The target is the molybdopterin synthase sulfur carrier subunit from Candidatus Marsarchaeota group 2.

Target sequence: MKVTVRYFARLREMLGKSSDEFELEDSSTIMDLLNLLSTRYPNLKSAVFENDGKTLKKIYQVLVSGQHVSEPNRKLHDGDIVAILPPVAGG

Starting nanobody, numbered sequentially: QVQLQESGGGLVQAGGSLRLSCAASGNTSIINSVGWYRQAPGKEREFVAGISSRNTHYADSVKGRFTISRDNAKNTVYLQMNSLKPEDTAVYYCAADISGSPDLYWGQGTQVTVSS

The two are predicted to dock like this:
């Protein structure tokens, strides 16, 4: 299945791109995608993940096709758009 | 503690193949993903391929020529490199994303030289 990852603000600047596409096996989860991202972009790992290397820092949000997701084991589907948003002011 | 040991590098003619191995030892249960990277002389280290669970991802420059795979029984990740080009000449590193660290754990690297 194909999933699009979108990067905003500081993440977009740090990576030098606004999006990526990933081909994932069926039944892949948000955690599976985050693990690939950590390998694809080593500088992303230390910037957005907690020291466990698996948990996003509390100040970041993950949206899947516009829906906030708090569970790392939520399954992804073909065509999903995963947005990784840095913190918003006034929060 | 996790240790990574690369092997399988060497000299090969253009069009040839090599298989790199990244053997992990120690507490391998905390490895979340493994990647291969390479650094050519005078260039920055670049991503080549990554594997997490059964999901793989490749740099565009190697897609279709390189295959990353894993043998869980041997705690070893492989990089099968086919249709090698002189531009693939580099030191190849494996690195592991492990629980409990914000940084990757890197191997020492193995030289791959592709002659024309």
């Amino acid at each position: 299945m194909k999933v699009t990852v979108r990067y905003f603000a500081r993440l977009r600047e740090m990576l030098g791109k606004s999006s990526d596409e990933f081909e994932l096996e069926d039944s892949s989860t948000i955690m599976d995608l985050l693990n690939l991202l950590s390998t694809r972009y080593p500088n992303l790992k230390s910037a957005v993940f907690e020291n466990d290397g698996k948990t996003l820092k509390k100040i970041y949000q993950v949206l899947v096709s516009g829906q906030h997701v708090s569970e790392p084991n939520r399954k992804l589907h073909d065509g999903d758009i995963v947005a990784i948003l840095p913190p918003v002011a006034g929060g | 503690q996790v240790q990574l040991q690369e092997s399988g590098g060497g000299l090969v003619q253009a069009g040839g193949s090599l298989r790199l191995s990244c053997a992990a030892s120690g507490n391998t249960s905390i490895i979340n993903s493994v990647g291969w990277y390479r650094q050519a002389p005078g260039k920055e280290r670049e991503f080549v391929a990554g594997i997490s669970s059964r999901n793989t991802h490749y740099a565009d420059s190697v897609k279709g020529r390189f295959t990353i795979s894993r043998d869980n029984a041997k705690n070893t990740v492989y990089l099968q490199m086919n249709s090698l080009k002189p531009e693939d000449t580099a030191v190849y590193y494996c690195a592991a994303d492990i629980s409990g660290s914000p940084d990757l754990y890197w191997g020492q690297g193995t030289q791959v030289t592709v002659s024309s």

All structures and effects on binding described here are computed predictions, not measurements.

## Trial 1: N32T and N55A

Binder N32, in CDR1, hydrogen-bonds to target K54. Binder N55, in CDR2, rests against target L24, E25 and L36 and hydrogen-bonds to S28 and the E25 backbone. What happens with N32T and N55A?

Prediction: The pair is harmful. T32 and A55 still touch the target but form no hydrogen bonds. The backbone of binder R54 picks up bonds to target E25 and S28, apparently without compensating.

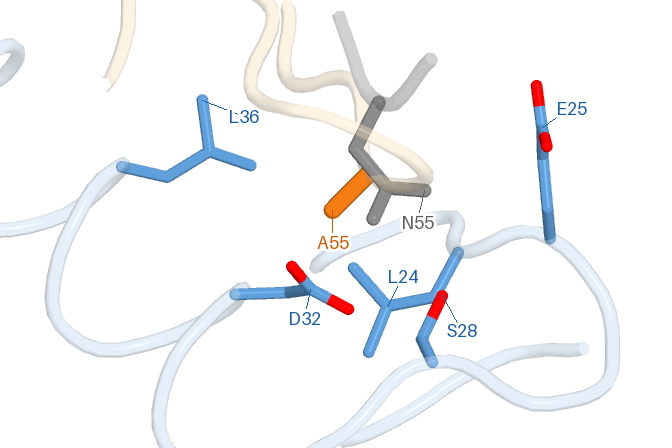
N55A, with the old side chain gray, the new one orange, and target L24, E25, S28, D32 and L36 blue. These views use one predicted model apiece and draw its polar contacts as dashes; the text counts only contacts that most of the models share.

## Trial 2: H57Y and I98V

Binder H57, in CDR2, lies against target F22 and R40, while I98, in CDR3, grazes target K45 and D52. Do H57Y and I98V matter?

Prediction: They are harmless but bring no gain, so the template (the best design so far) stays. Y57 keeps the same partners, plausibly because one ring replaces another, and V98 forms a backbone hydrogen bond to target K45.

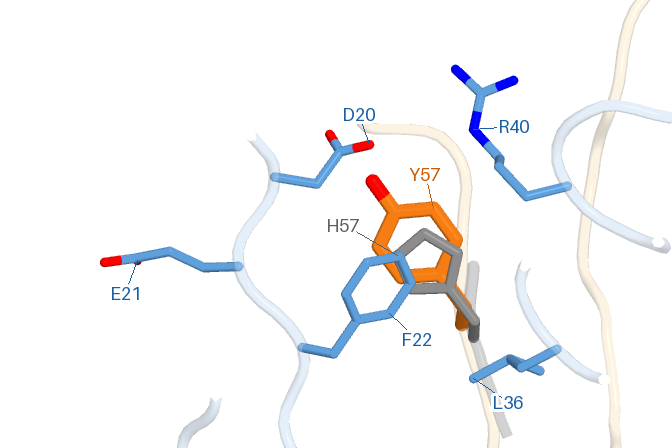
H57Y beside target F22, L36 and R40.

## Trial 3: G35F and D103N

Binder G35, in CDR1, just reaches target T39, and D103, in CDR3, skims target K45 and S46. How do G35F and D103N fare?

Prediction: Together they are very harmful. The nanobody cannot be placed reliably, so contacts offer no explanation. There may be no room for a ring where glycine sat.

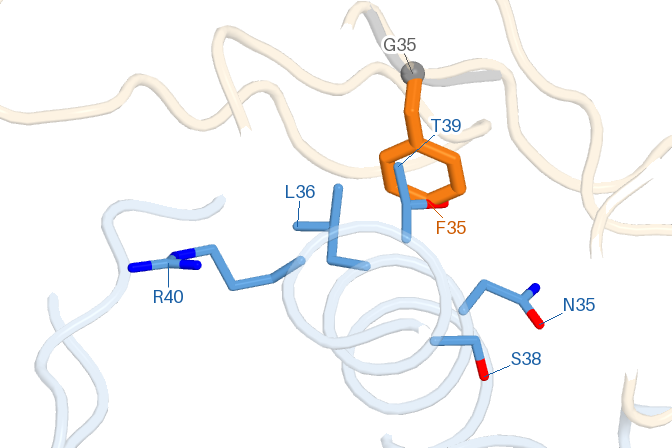
G35F laid onto the earlier pose, near target N35, T39 and R40.

## Trial 4: N55Q and T56R

Binder N55 hydrogen-bonds to target E25 and S28, while neighbouring T56 hardly meets target E23. What follows from N55Q and T56R?

Prediction: These mutations are harmful, and the bound arrangement is uncertain. Glutamine keeps the amide but may hold it too far out.

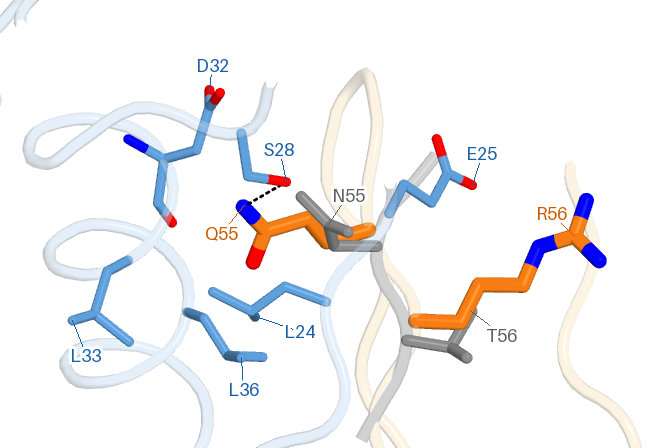
N55Q and T56R near target L24, E25, S28 and L36.

## Trial 5: I98F

Binder I98 makes only glancing contact with target K45 and D52. What does the aromatic mutation I98F do?

Prediction: It is helpful and enters the template. F98 has no stable target contact. Binder H57 gains target L36, but binder S101 loses its hydrogen bonds, so the contacts do not readily explain the benefit.

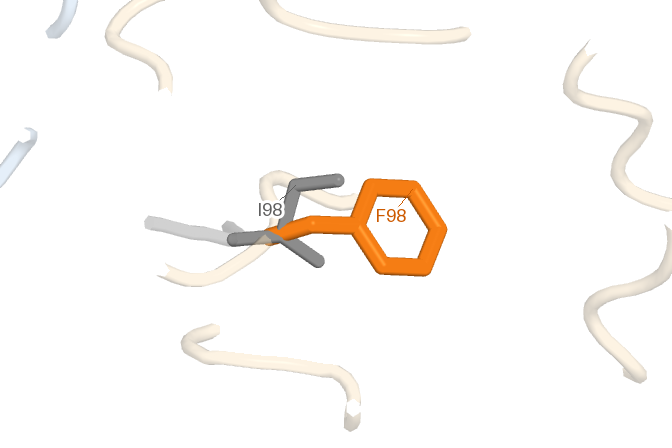
I98F, with no target residue close enough to draw.

## Trial 6: V34M and R54G

Binder V34, in CDR1, brushes target T39. Binder R54, in CDR2, leans on target E25 and hydrogen-bonds to the D26 backbone. What about V34M and R54G?

Prediction: The combination is harmful. M34 remains peripheral, and G54 scarcely reaches target E25. Losing a long, positive side chain beside this acidic loop is a plausible cause.

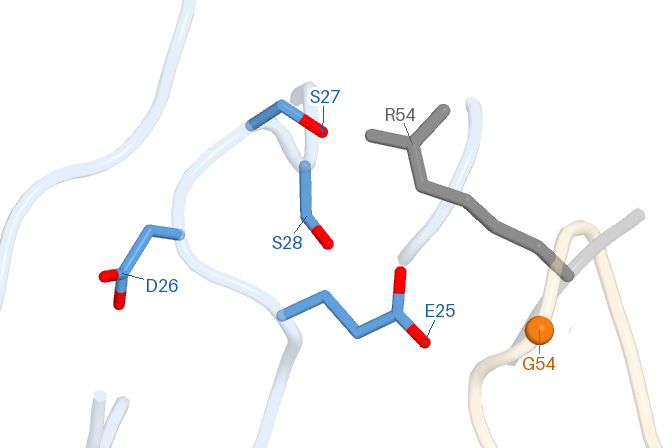
R54G beside target E25, D26, S27 and S28.

## Trial 7: D97N and F98Y

In CDR3, binder D97 forms a salt bridge with target K45, while binder F98 has no lasting partner. How do D97N and F98Y change things?

Prediction: They are very helpful, and both are carried forward. N97 hydrogen-bonds to target S38, T39 and K45, and the Y98 backbone bonds to target K45. Binder S33 gains bonds to target N35 and T39. An amide both donates and accepts hydrogen bonds, which may suit this polar helix better than a carboxylate, though neither mutation is tested alone.

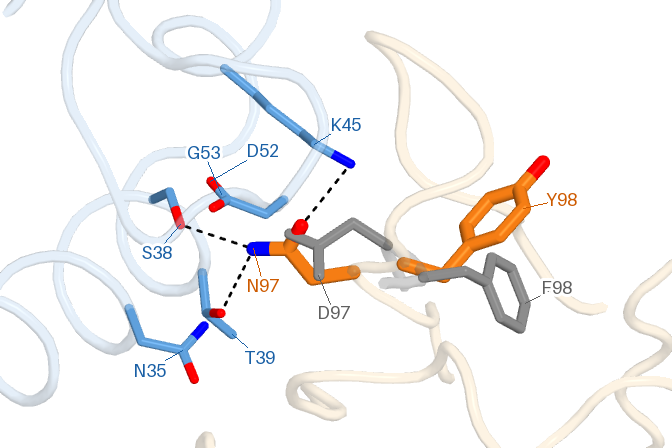
D97N and F98Y with target N35, S38, T39 and K45.

## Trial 8: R54K and L104F

Binder R54 now forms a salt bridge with target D32 and bonds to the D26 backbone. Binder L104, in CDR3, touches target P42 and K45. What comes of R54K and L104F?

Prediction: This pair is helpful and joins the template. Binder K54 keeps the salt bridge, contacts target E25 and S28, and bonds to the S27 backbone. F104 adds target T39 to its partners. Either a better-fitting charge or a broader hydrophobic surface could be responsible.

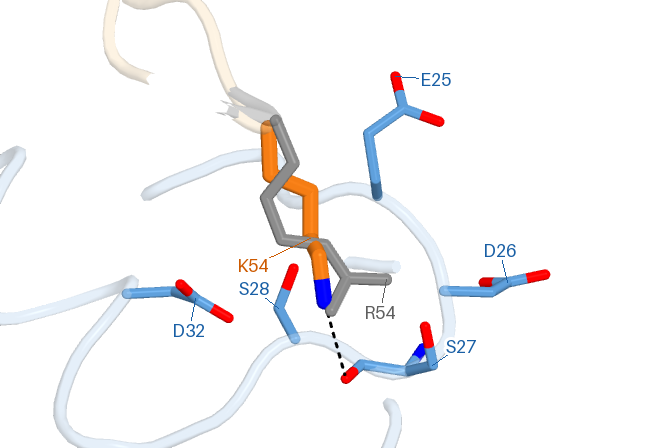
R54K among target E25, S27, S28 and D32.

## Trial 9: N55M

Binder N55 bonds to target E25 and S28 but also touches the hydrophobic L24 and L36. Does N55M suit this mixed site?

Prediction: The mutation is very harmful. M55 nestles among target F22, L24, L33 and L36, but the hydrogen bonds vanish and CDR1 contacts shift. Hydrophobic contact seems a poor substitute for these polar anchors.

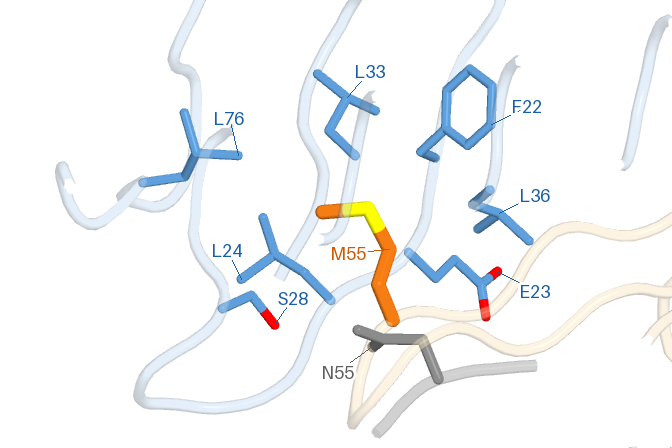
N55M among target F22, L24, L33 and L36.

## Trial 10: K54S and S99G

Binder K54 pairs with target D32 and bonds to the S27 backbone, while S99, in CDR3, skirts target N51 and D52. What if K54S and S99G shorten both?

Prediction: The result is harmful. G99 stays marginal, whereas S54 loses both salt bridge and hydrogen bond, again suggesting that position 54 needs reach and positive charge.

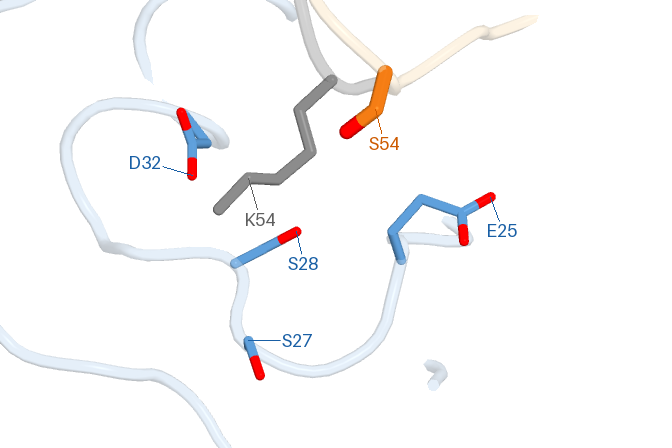
K54S near target E25, S27, S28 and D32.

## Trial 11: S52L and S101Y

Binder S52, in CDR2, now lightly touches target N35 and L36. In CDR3, the S101 backbone bonds to target K45. How do the larger side chains of S52L and S101Y fare?

Prediction: They are very harmful. L52 contacts target D32, N35 and L36, and Y101 adds a backbone bond to target D52. However, binder N32 and S33 lose hydrogen bonds, so the added bulk may displace CDR1.

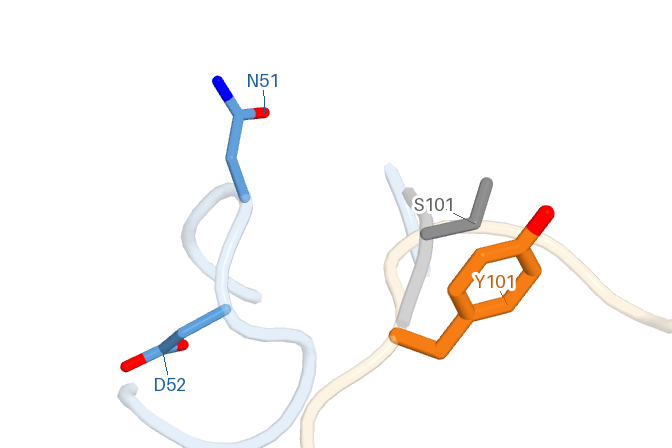
S101Y beside target N51 and D52.

## Trial 12: N32D and H57Y

Binder N32 touches target K54 and bonds to the D52 backbone. Binder H57 sits against target F22, L36 and R40. What do N32D and H57Y bring?

Prediction: The pair is very harmful, although binder D32 forms a salt bridge with target K54. Y57 keeps its partners and was tolerated in trial 2, so suspicion falls on the aspartate, which loses the bond to target D52.

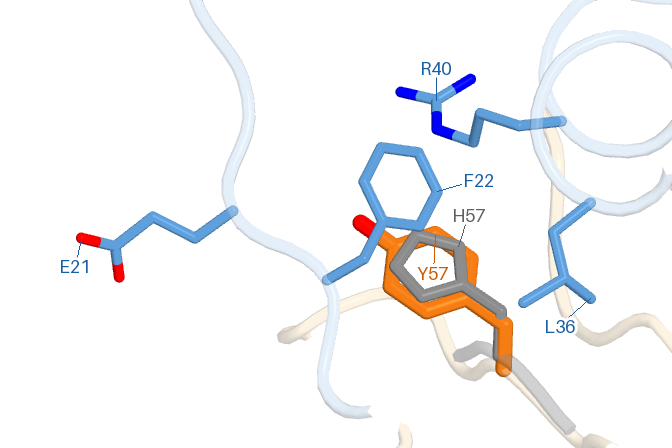
H57Y with target E21, F22, L36 and R40.

## Trial 13: Y98W

Binder Y98 hydrogen-bonds through its backbone to target K45. Does Y98W make a difference?

Prediction: It is harmless, with about the same result, and the template keeps tyrosine. W98 retains the bond, which presumably depends little on which ring is attached.

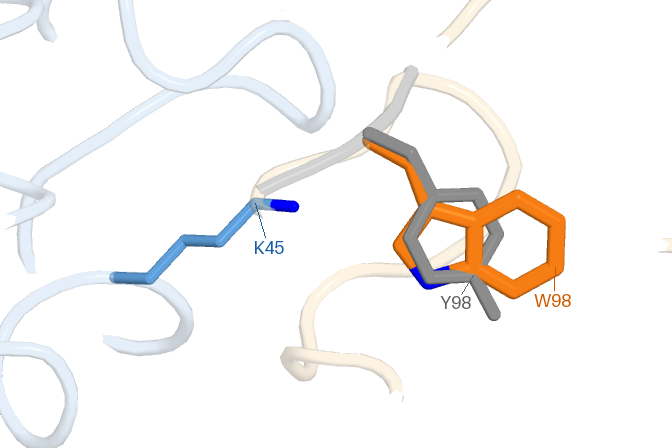
Y98W beside target K45.

## Trial 14: N55M and H57Y

Binder N55 bonds to target E25 and S28, and binder H57 meets target F22, L36 and R40. How does N55M behave alongside H57Y?

Prediction: Like N55M alone, the combination is very harmful. Y57 holds its contacts, but M55 makes no hydrogen bonds and binder K54 loses its links to target S27 and D32. The missing polar anchors probably dominate.

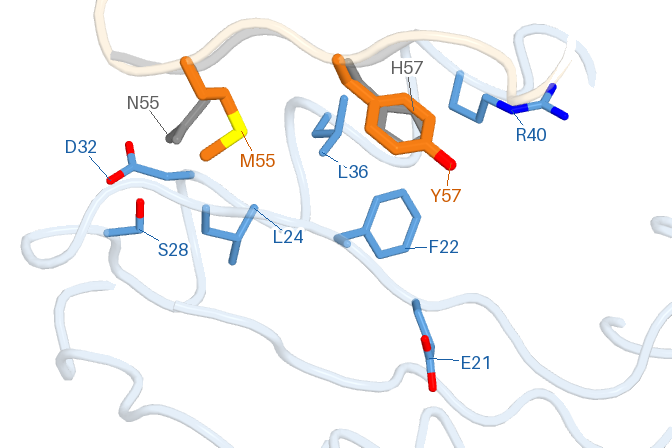
N55M and H57Y near target F22, L24, D32, L36 and R40.

## Trial 15: H57N and F104P

Binder H57 covers target F22, L36 and R40, and binder F104 covers target T39, P42 and K45. What happens with H57N and F104P?

Prediction: Replacing both is very harmful. N57 keeps only target F22, and P104 loses target T39. Smaller side chains probably cover these surfaces poorly, and proline may also distort CDR3.

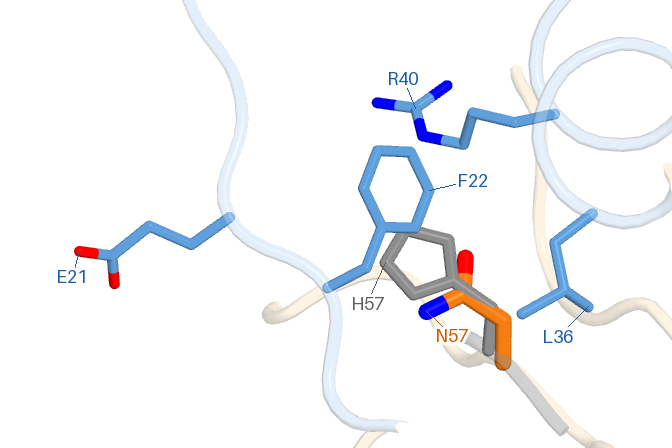
H57N near target F22, L36 and R40.

## Trial 16: N32R and N55F

Binder N32 bonds to the backbone of target D52, and binder N55 to target E25 and S28. What is the effect of N32R and N55F?

Prediction: They are harmful. R32 touches target K54 and bonds through its backbone to target N35, while F55 lies against target L24, N35, L36 and T39. Both asparagines' original hydrogen bonds disappear, likely outweighing the new contacts.

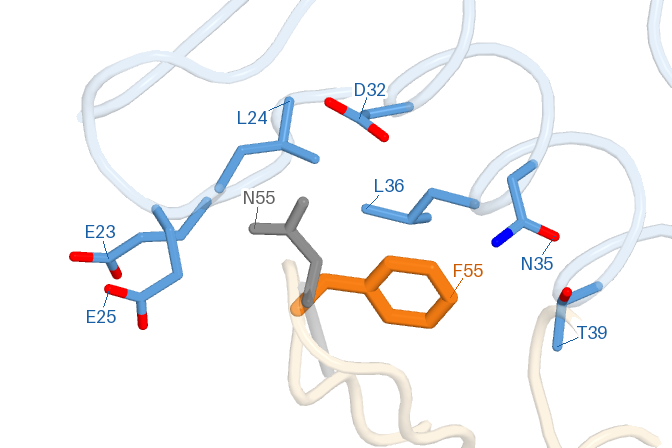
N55F among target L24, N35, L36 and T39.

## What the target favors

The best design comes from trial 8. It carries R54K, D97N, I98Y and L104F and is predicted to bind far better than the starting nanobody.

Final sequence: QVQLQESGGGLVQAGGSLRLSCAASGNTSIINSVGWYRQAPGKEREFVAGISSKNTHYADSVKGRFTISRDNAKNTVYLQMNSLKPEDTAVYYCAANYSGSPDFYWGQGTQVTVSS

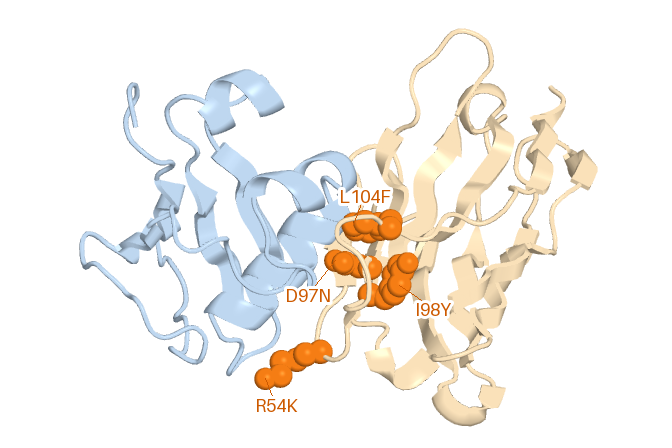
The final complex, with the target pale blue, the binder pale orange and the changed side chains as orange spheres.

In CDR2, the predictions favor a long, positive side chain at 54 facing target D32, asparagine at 55 bonding to target E25 and S28, and a ring at 57 over target F22, L36 and R40.

In CDR3, they favor a neutral amide at 97 for target S38, T39 and K45, an aromatic residue at 98, and phenylalanine at 104 against target P42. Binder N32 and S33 add hydrogen bonds from CDR1, while framework Y37, F47 and W106 rest on the target stretch from T39 to P42. Most of these preferences come from paired mutations, with only positions 55 and 98 tested alone.

The predictions argue against trading the hydrogen bonds of binder N55 for hydrophobic contact. More tentatively, they disfavor replacing binder N32, shrinking 54, 57 or 104, and adding bulk at 35 or 52.